Target, a phycobilisome protein from Cyanobacteriota: MLSQQLTTQNIDLWQSVVTRELGYIQSRQEFLNSCTDRVAMLQQGLQNPRERGTALRLFFSLNLSERQRLFNDLVSLATVAHADIELCREAILSLPKNWLLANIENSAEEWLTDGTDEEYRRLLELYIKIDHCLTERLAQRALQHEDPDVREAGEDFQNYLKKR

Starting design, an 81-residue minibinder: MSRLYGEMTPRMQRFFRKYLRRHYRLRREARAAGRRDGGRAARLRDMIAKNARNFVRKASIQFEPDEAAVIKAAVDEVMAQ

Backbone model:
């Protein structure tokens, strides 16, 4: 005797989820095996909010060289609040720490040069997960900014670092 | 209020109002600085231009292409004033 929770409708709903997930897994594997330029396709997907989450999930299946080629696109996306920002941060953090330390400030410069407090805060949130010295450098830059909203971001993160 | 604003969804309108608040704050500050501190006034006018470019980029990240295009057109309209 099935429990009341195992209705035909509920079983069908569950099986639809299982079937679509298996279809996705198959399509993902075919893409990863057969796509001739995986980086170009993920670059395109990262530009579209509807496709971004899928591109970020597939990123983790790319080899290191391919992942490094997408780094600047990921840093650009990490400067703005959006639904996929945490997954974007995970993608960046999956790269070797010494490589990140050598490359992230150059990649971020374009967005900080014309940035508002939003770009500063989003990058400070990322930097704190990478390295505290890196974060202190950006906080100090924010404190020198002509925009009081940017200076506030610098103060907030400098205070956070002092408590650690 | 532009006709483009009326074409926006409520979510787009809330986002666009953030641009307007910062834009007109910067314009007021630039005007107030104008005669007494020409260097500051020039930097504030540069910030007004940068704010518009930065905001259009943020729109392209957060909205579908057709929605982002409406927001960009609305920003361009404000900047032409």
């Amino acid at each position: 005797m099935l429990s009341q929770q195992l209705t035909t409708q509920n079983i069908d709903l569950w099986q639809s989820v299982v079937t679509r997930e298996l279809g996705y897994i198959q399509s993902r594997q075919e893409f990863l095996n057969s796509c001739t330029d995986r980086v170009a396709m993920l670059q395109q997907g990262l530009q579209n909010p509807r496709e971004r989450g899928t591109a970020l999930r597939l990123f983790f299946s790319l080899n290191l060289s391919e992942r490094q080629r997408l780094f600047n696109d990921l840093v650009s996306l990490a400067t703005v609040a959006h639904a996929d920002i945490e997954l974007c941060r995970e993608a960046i953090l999956s790269l070797p720490k010494n490589w990140l330390l050598a490359n992230i400030e150059n990649s971020a410069e374009e967005w900080l040069t014309d940035g508002t407090d939003e770009e500063y805060r989003r990058l400070l949130e990322l930097y704190i997960k990478i390295d505290h010295c890196l974060t202190e450098r950006l906080a100090q830059r924010a404190l020198q900014h002509e925009d009081p909203d940017v200076r506030e971001a610098g103060e907030d993160f400098q205070n956070y670092l002092k408590k650690r | 209020m532009s006709r483009l604003y009326g074409e926006m969804t409520p979510r787009m309108q809330r986002f666009f109002r953030k641009y307007l608040r910062r834009h007109y704050r910067l314009r007021r500050e630039a005007r107030a600085a104008g005669r007494r501190d020409g260097g500051r006034a020039a930097r504030l006018r540069d910030m007004i231009a940068k704010n518009a470019r930065n905001f259009v980029r943020k729109a392209s990240i957060q909205f579908e292409p057709d929605e982002a295009a409406v927001i960009k057109a609305a920003v361009d309209e404000v900047m032409a004033q």

The site on the target is largely acidic: D114, D117, E118 and E119 lie in one stretch, around T116, and E146, D147 and D149 in another. It also takes in W111, a less charged segment from S76 to H82, and a basic edge at R50 and R52. The binder meets it mainly through helix 3, along with R22 and R25 on helix 2 and E64 in the loop after helix 3. Every structure and every effect on binding described here is computed, not measured.

With S60Q, the binder is predicted to grip the target about as well as the starting design does. S60, on helix 3, only grazes target Q47, and the longer glutamine finds no lasting partner. There seems to be little to lose here and nothing is gained, so serine stays.

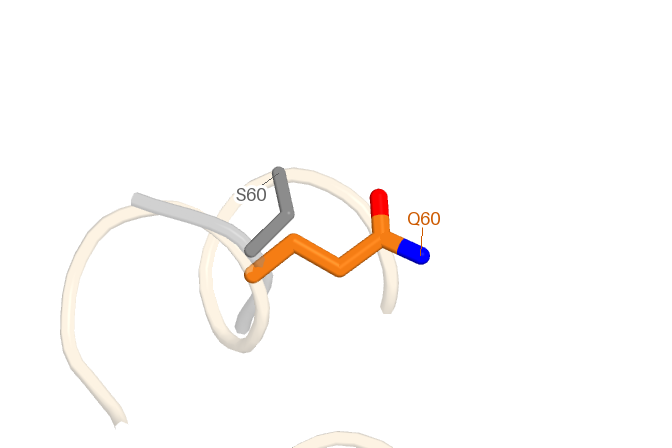
Close-up of S60Q, with the old side chain in gray and the new one in orange; target residues, blue in the close-ups, are too distant to be drawn here. The close-ups each come from a single predicted structure, whose polar contacts are dashed; the text follows the consensus of the predictions, so the two can differ.

For predicted binding to the target, E64L is neutral. The binder's loop glutamate forms a salt bridge with target R50, whereas leucine simply rests against that arginine. Either the charge pair is worth little or the nonpolar contact makes up for it. E64 is retained.

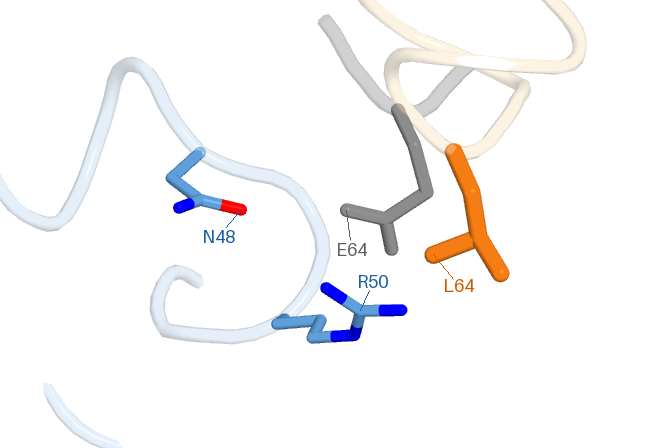
E64L beside target N48 and R50.

Mutant R57W gives a predicted loss of affinity. From helix 3, R57 hydrogen-bonds to target T79 and the backbone of S76, lies against W111 and pairs with E119. With tryptophan, the binder cannot be placed reliably on the target. A rigid, uncharged ring probably cannot replace arginine's mix of reach, charge and hydrogen-bond donors, and the mutation is dropped.

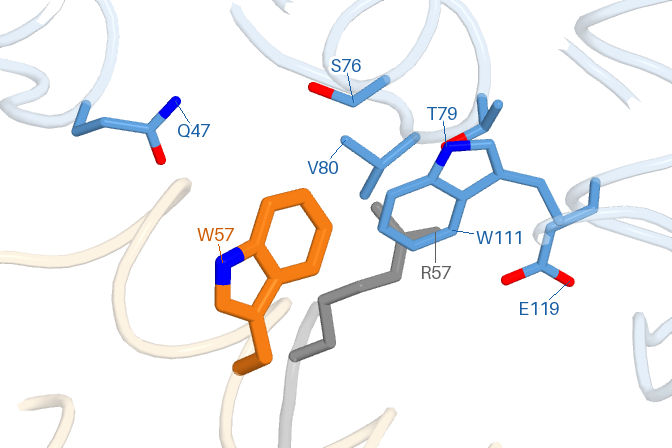
R57W among target Q47, S76, T79, V80, W111 and E119.

Within the binder, the E64W change decreases the computed affinity for the target. The original salt bridge to target R50 gives way to a complex too uncertain to read contacts from. Leucine gives up the same charge without penalty, so tryptophan's bulk or shape is the likelier problem. Glutamate stays.

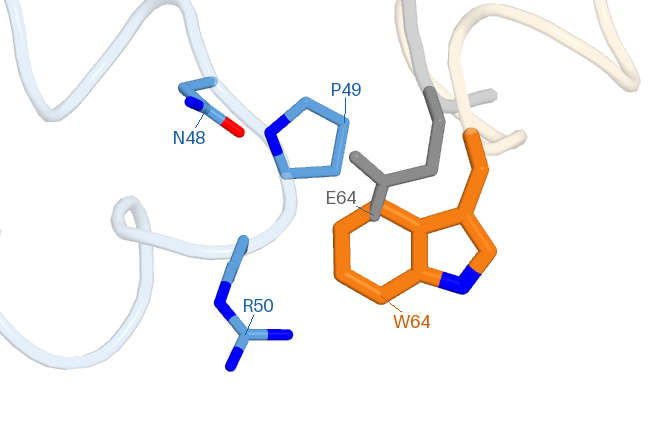
E64W with target N48, P49 and R50.

I'd call F63I neutral for predicted binding. Either side chain at this loop position just brushes target P49. Elsewhere, binder R22 gains a salt bridge to target D117, binder N54 moves its hydrogen bond from target E119 to the backbone of D114, and binder K58 loses its pairing with E119. These shifts may cancel out, and F63 is kept.

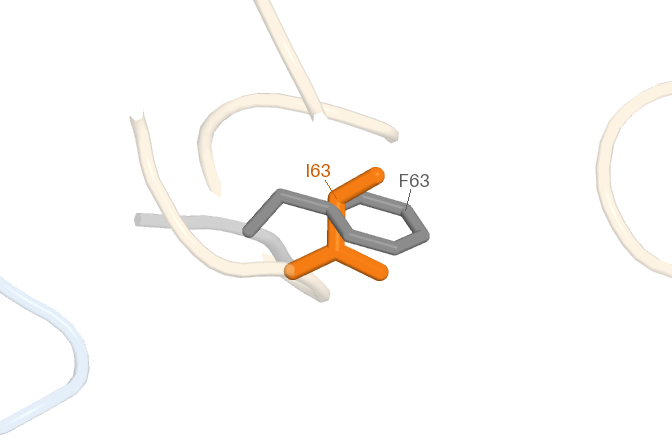
F63I, with no target residue near enough to draw.

For the mutant with K50M and E64D, the computed verdict is inconsequential. On helix 3, methionine still lies against target D114 but cannot form lysine's salt bridge with it. In the loop, the shorter aspartate preserves the pairing with target R50. The charge at binder position 50 looks dispensable, at least in this combination. Neither mutation is carried forward.

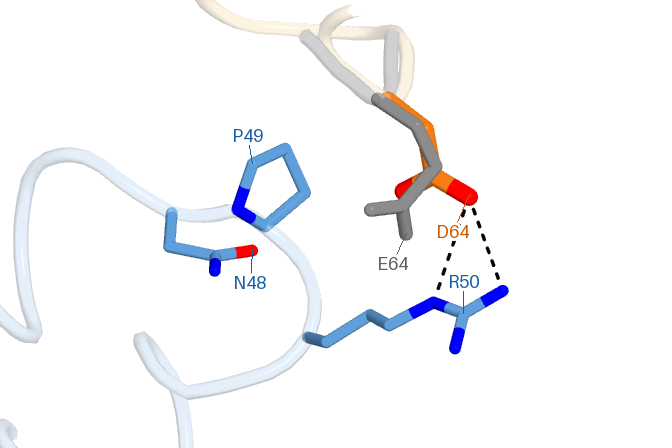
E64D next to target N48, P49 and R50.

With K50E and I61Q, the binder is expected to grip the target far worse. The mutant has no trustworthy bound arrangement, so only the old contacts offer clues. Binder K50 pairs with target D114, which a glutamate would tend to repel. Binder I61, on helix 3, nestles against target L77, V80 and H82 while its backbone hydrogen-bonds to R52, and a polar glutamine may suit that partly hydrophobic patch poorly. Either mutation or both could be responsible, and both are discarded.

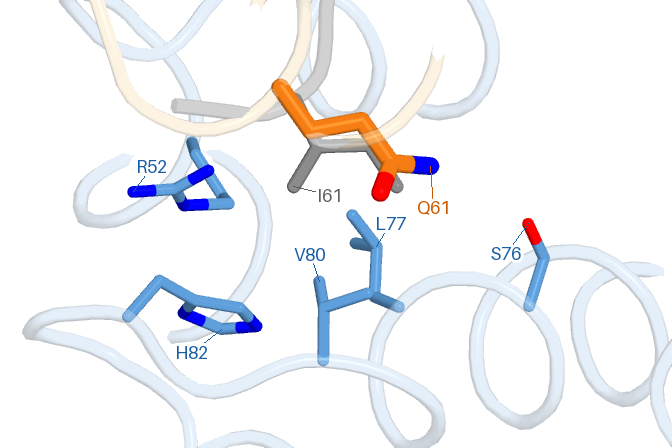
I61Q among target R52, S76, L77, V80 and H82.

For binding to the target, R22K is predicted to be strongly beneficial. Arginine at this helix 2 position touches target T116 and pairs with D147; lysine forms salt bridges with D117, D147 and D149. Its compact charged tip may fit better among these carboxylates. Along the binder, N54 now leans on target T116 and Q62 on target H82. The gain comes even though binder K58 loses its hydrogen bond to T116 and its salt bridge to E119, and binder D46 approaches the like-charged target E146. This mutant becomes the best design so far.

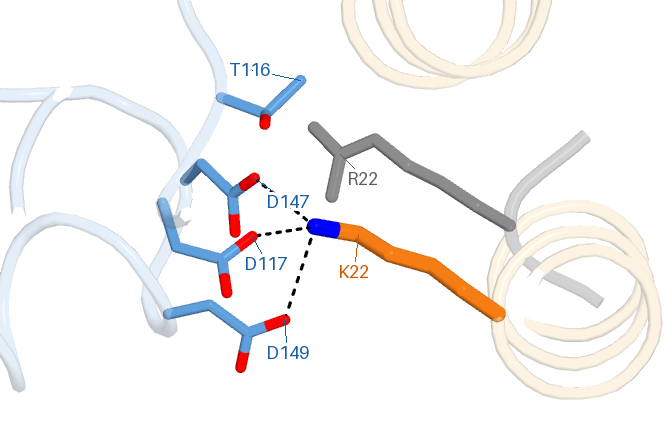
R22K with target T116, D117, D147 and D149.

Adding K58R gives another large gain in predicted affinity, and it is carried forward with K22. Both lysine and arginine at this helix 3 position lie against target V80 and E118, so the direct contacts do not explain the result. Binder D46 is no longer close to target E146, which could ease some repulsion.

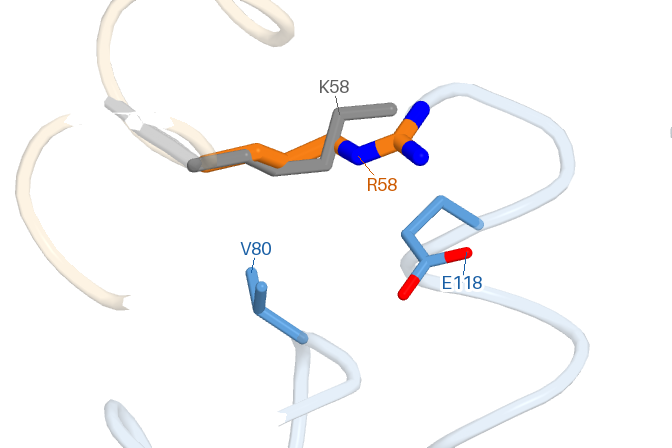
K58R beside target V80 and E118.

Within the binder, the F63Y change leaves modelled affinity about level with the best design so far. Tyrosine, like phenylalanine, hardly reaches target P49, and it is not kept. Binder I61 loses touch with target L77, and binder D46 again nears target E146. That this repulsion returns without evident cost argues against it as the main explanation for K58R.

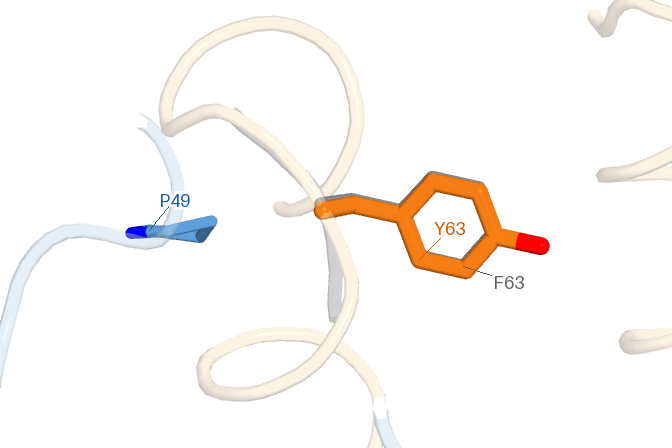
F63Y near target P49.

I'd call R57K a heavy loser for predicted binding. Lysine keeps the contact with target W111 and the salt bridge with E119, but the hydrogen bonds to target S76 and T79 disappear, as does the one from binder N54 to E119. Positive charge alone seems insufficient: this site appears to need arginine's broad guanidinium group, which donates hydrogen bonds in several directions. R57 stays.

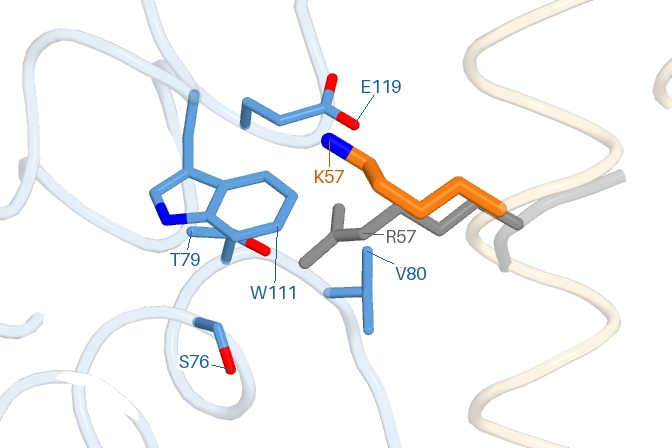
R57K among target S76, T79, V80, W111 and E119.

For the S60V mutant, the predicted verdict is no real change. Serine and valine both skim target P49, while binder I61 slips away from target L77. As with glutamine, position 60 seems too peripheral for the swap to matter, and serine remains.

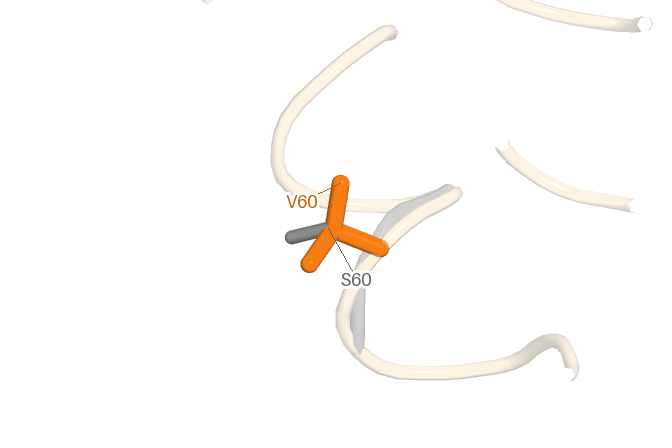
S60V, with no target residue within drawing range.

With K22R and N51F, the binder is modelled to grip the target worse. Arginine at position 22 pairs with target D117 and D149 but lacks lysine's salt bridge to D147. On helix 3, phenylalanine makes only glancing contact with target T116, as asparagine does. Given the earlier R22K result, I suspect the reversal, though the effect of F51 is not isolated. Neither mutation is kept.

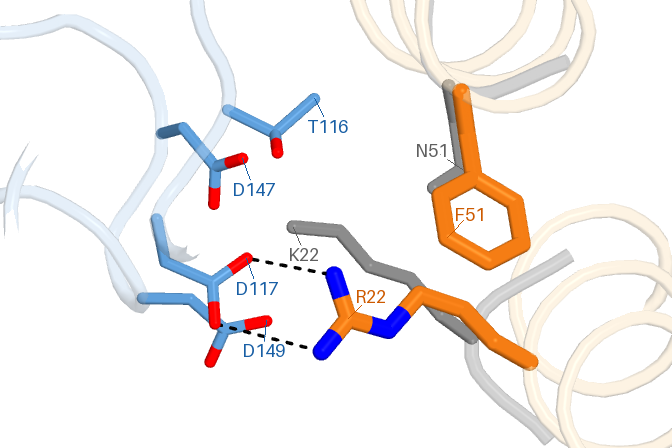
K22R and N51F with target T116, D117, D147 and D149.

For predicted binding, K50Y together with R53K is detrimental. On helix 3, tyrosine stays against target D114 without the salt bridge, and position 53 loses its faint contact with that aspartate. Binder N54 and R57 both lose their links to target E119, and binder I61 leaves target L77. New salt bridges from binder R25 to target D147 and binder R40 to target E146 apparently do not compensate. The loosening around D114 and E119 may be the cause, and the pair is dropped.

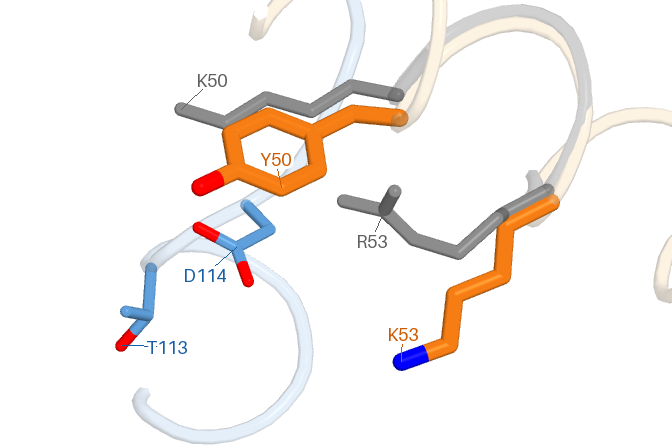
K50Y and R53K beside target T113 and D114.

The mutant with A49R and N51Y gives a predicted gain in affinity. Both sit on helix 3: position 49 makes no lasting target contact before or after, while tyrosine settles against target T116, which asparagine scarcely reaches. Binder R53 also gains a salt bridge to target D114, and binder N54 loses its hydrogen bond to target E119. The ring's packing may help, as may extra positive charge near an acidic surface, but the contributions cannot be separated. Both mutations join the best design so far.

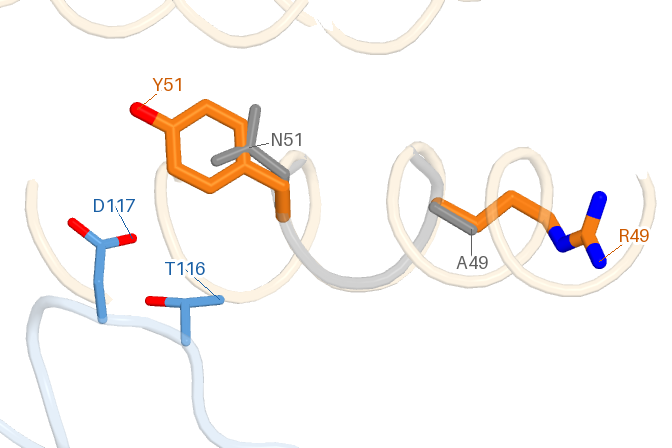
N51Y and A49R with target T116 and D117.

Within the binder, the M12E change does not appreciably alter the expected affinity. Neither methionine nor glutamate at this helix 2 position holds a contact with the target, which probably explains why an added negative charge is tolerated. M12 is retained.

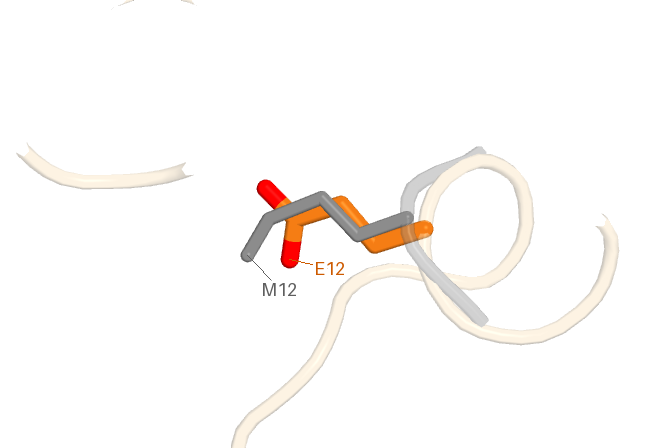
M12E, with no target residue close enough to show.

I'd call R53V with R57Y a loser by a wide margin in predicted binding. Valine gives up the salt bridge to target D114. Tyrosine lies against target V80 and W111 and still hydrogen-bonds to the S76 backbone, but it loses the bonds to the S76 and T79 side chains and the pairing with E119. Binder M47 also parts from target D147, and binder R58 loses a salt bridge to target E118. The other replacements of R57 point to R57Y, though R53V may add to the damage. Neither is kept.

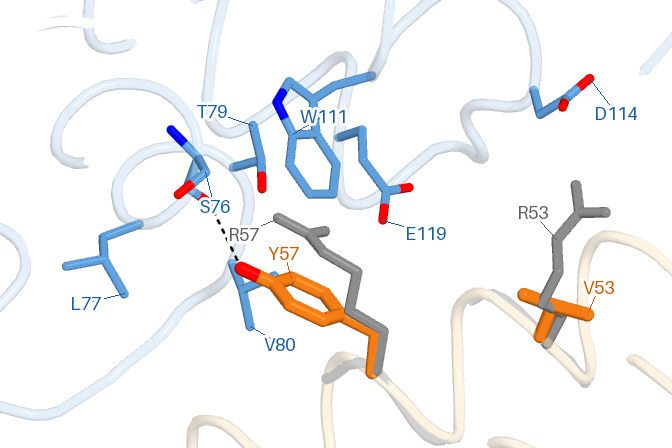
R57Y and R53V among target S76, L77, T79, V80, W111, D114 and E119.

The best design overall carries R22K, A49R, N51Y and K58R. It is predicted to bind far better than the starting design, and its modelled interface is a confident one.

Final sequence: MSRLYGEMTPRMQRFFRKYLRKHYRLRREARAAGRRDGGRAARLRDMIRKYARNFVRRASIQFEPDEAAVIKAAVDEVMAQ

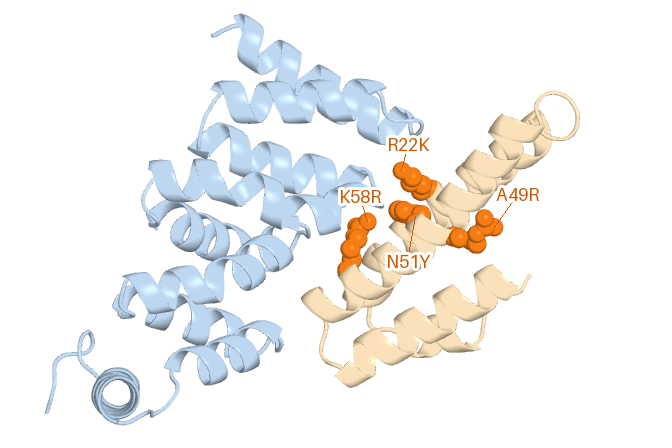
The whole final complex, with the target in pale blue, the binder in pale orange and the side chains that differ from the start as orange spheres.

Against this target, the predictions favor a positively charged binder face with the particular basic side chain matched to each position. Binder position 57 calls for arginine, which ties together target S76, T79, W111 and E119. Position 22 prefers lysine to arginine among target D117, D147 and D149, while position 58 prefers arginine to lysine against target V80 and E118. Tyrosine at 51, lying on target T116, is favored in combination with arginine at 49. Binder R25, R43, K50 and R53 supply further salt bridges to the acidic surface, and I61 provides a hydrophobic contact with target V80 and H82.

The predictions argue against replacing binder R57, even with lysine, and against tryptophan at 64. They also disfavor an acid at 50 combined with a polar residue at 61, and K50Y combined with R53K. Binder positions 12, 60 and 63 tolerate the substitutions tried, as 64 does leucine or aspartate, but none of these brings a predicted gain.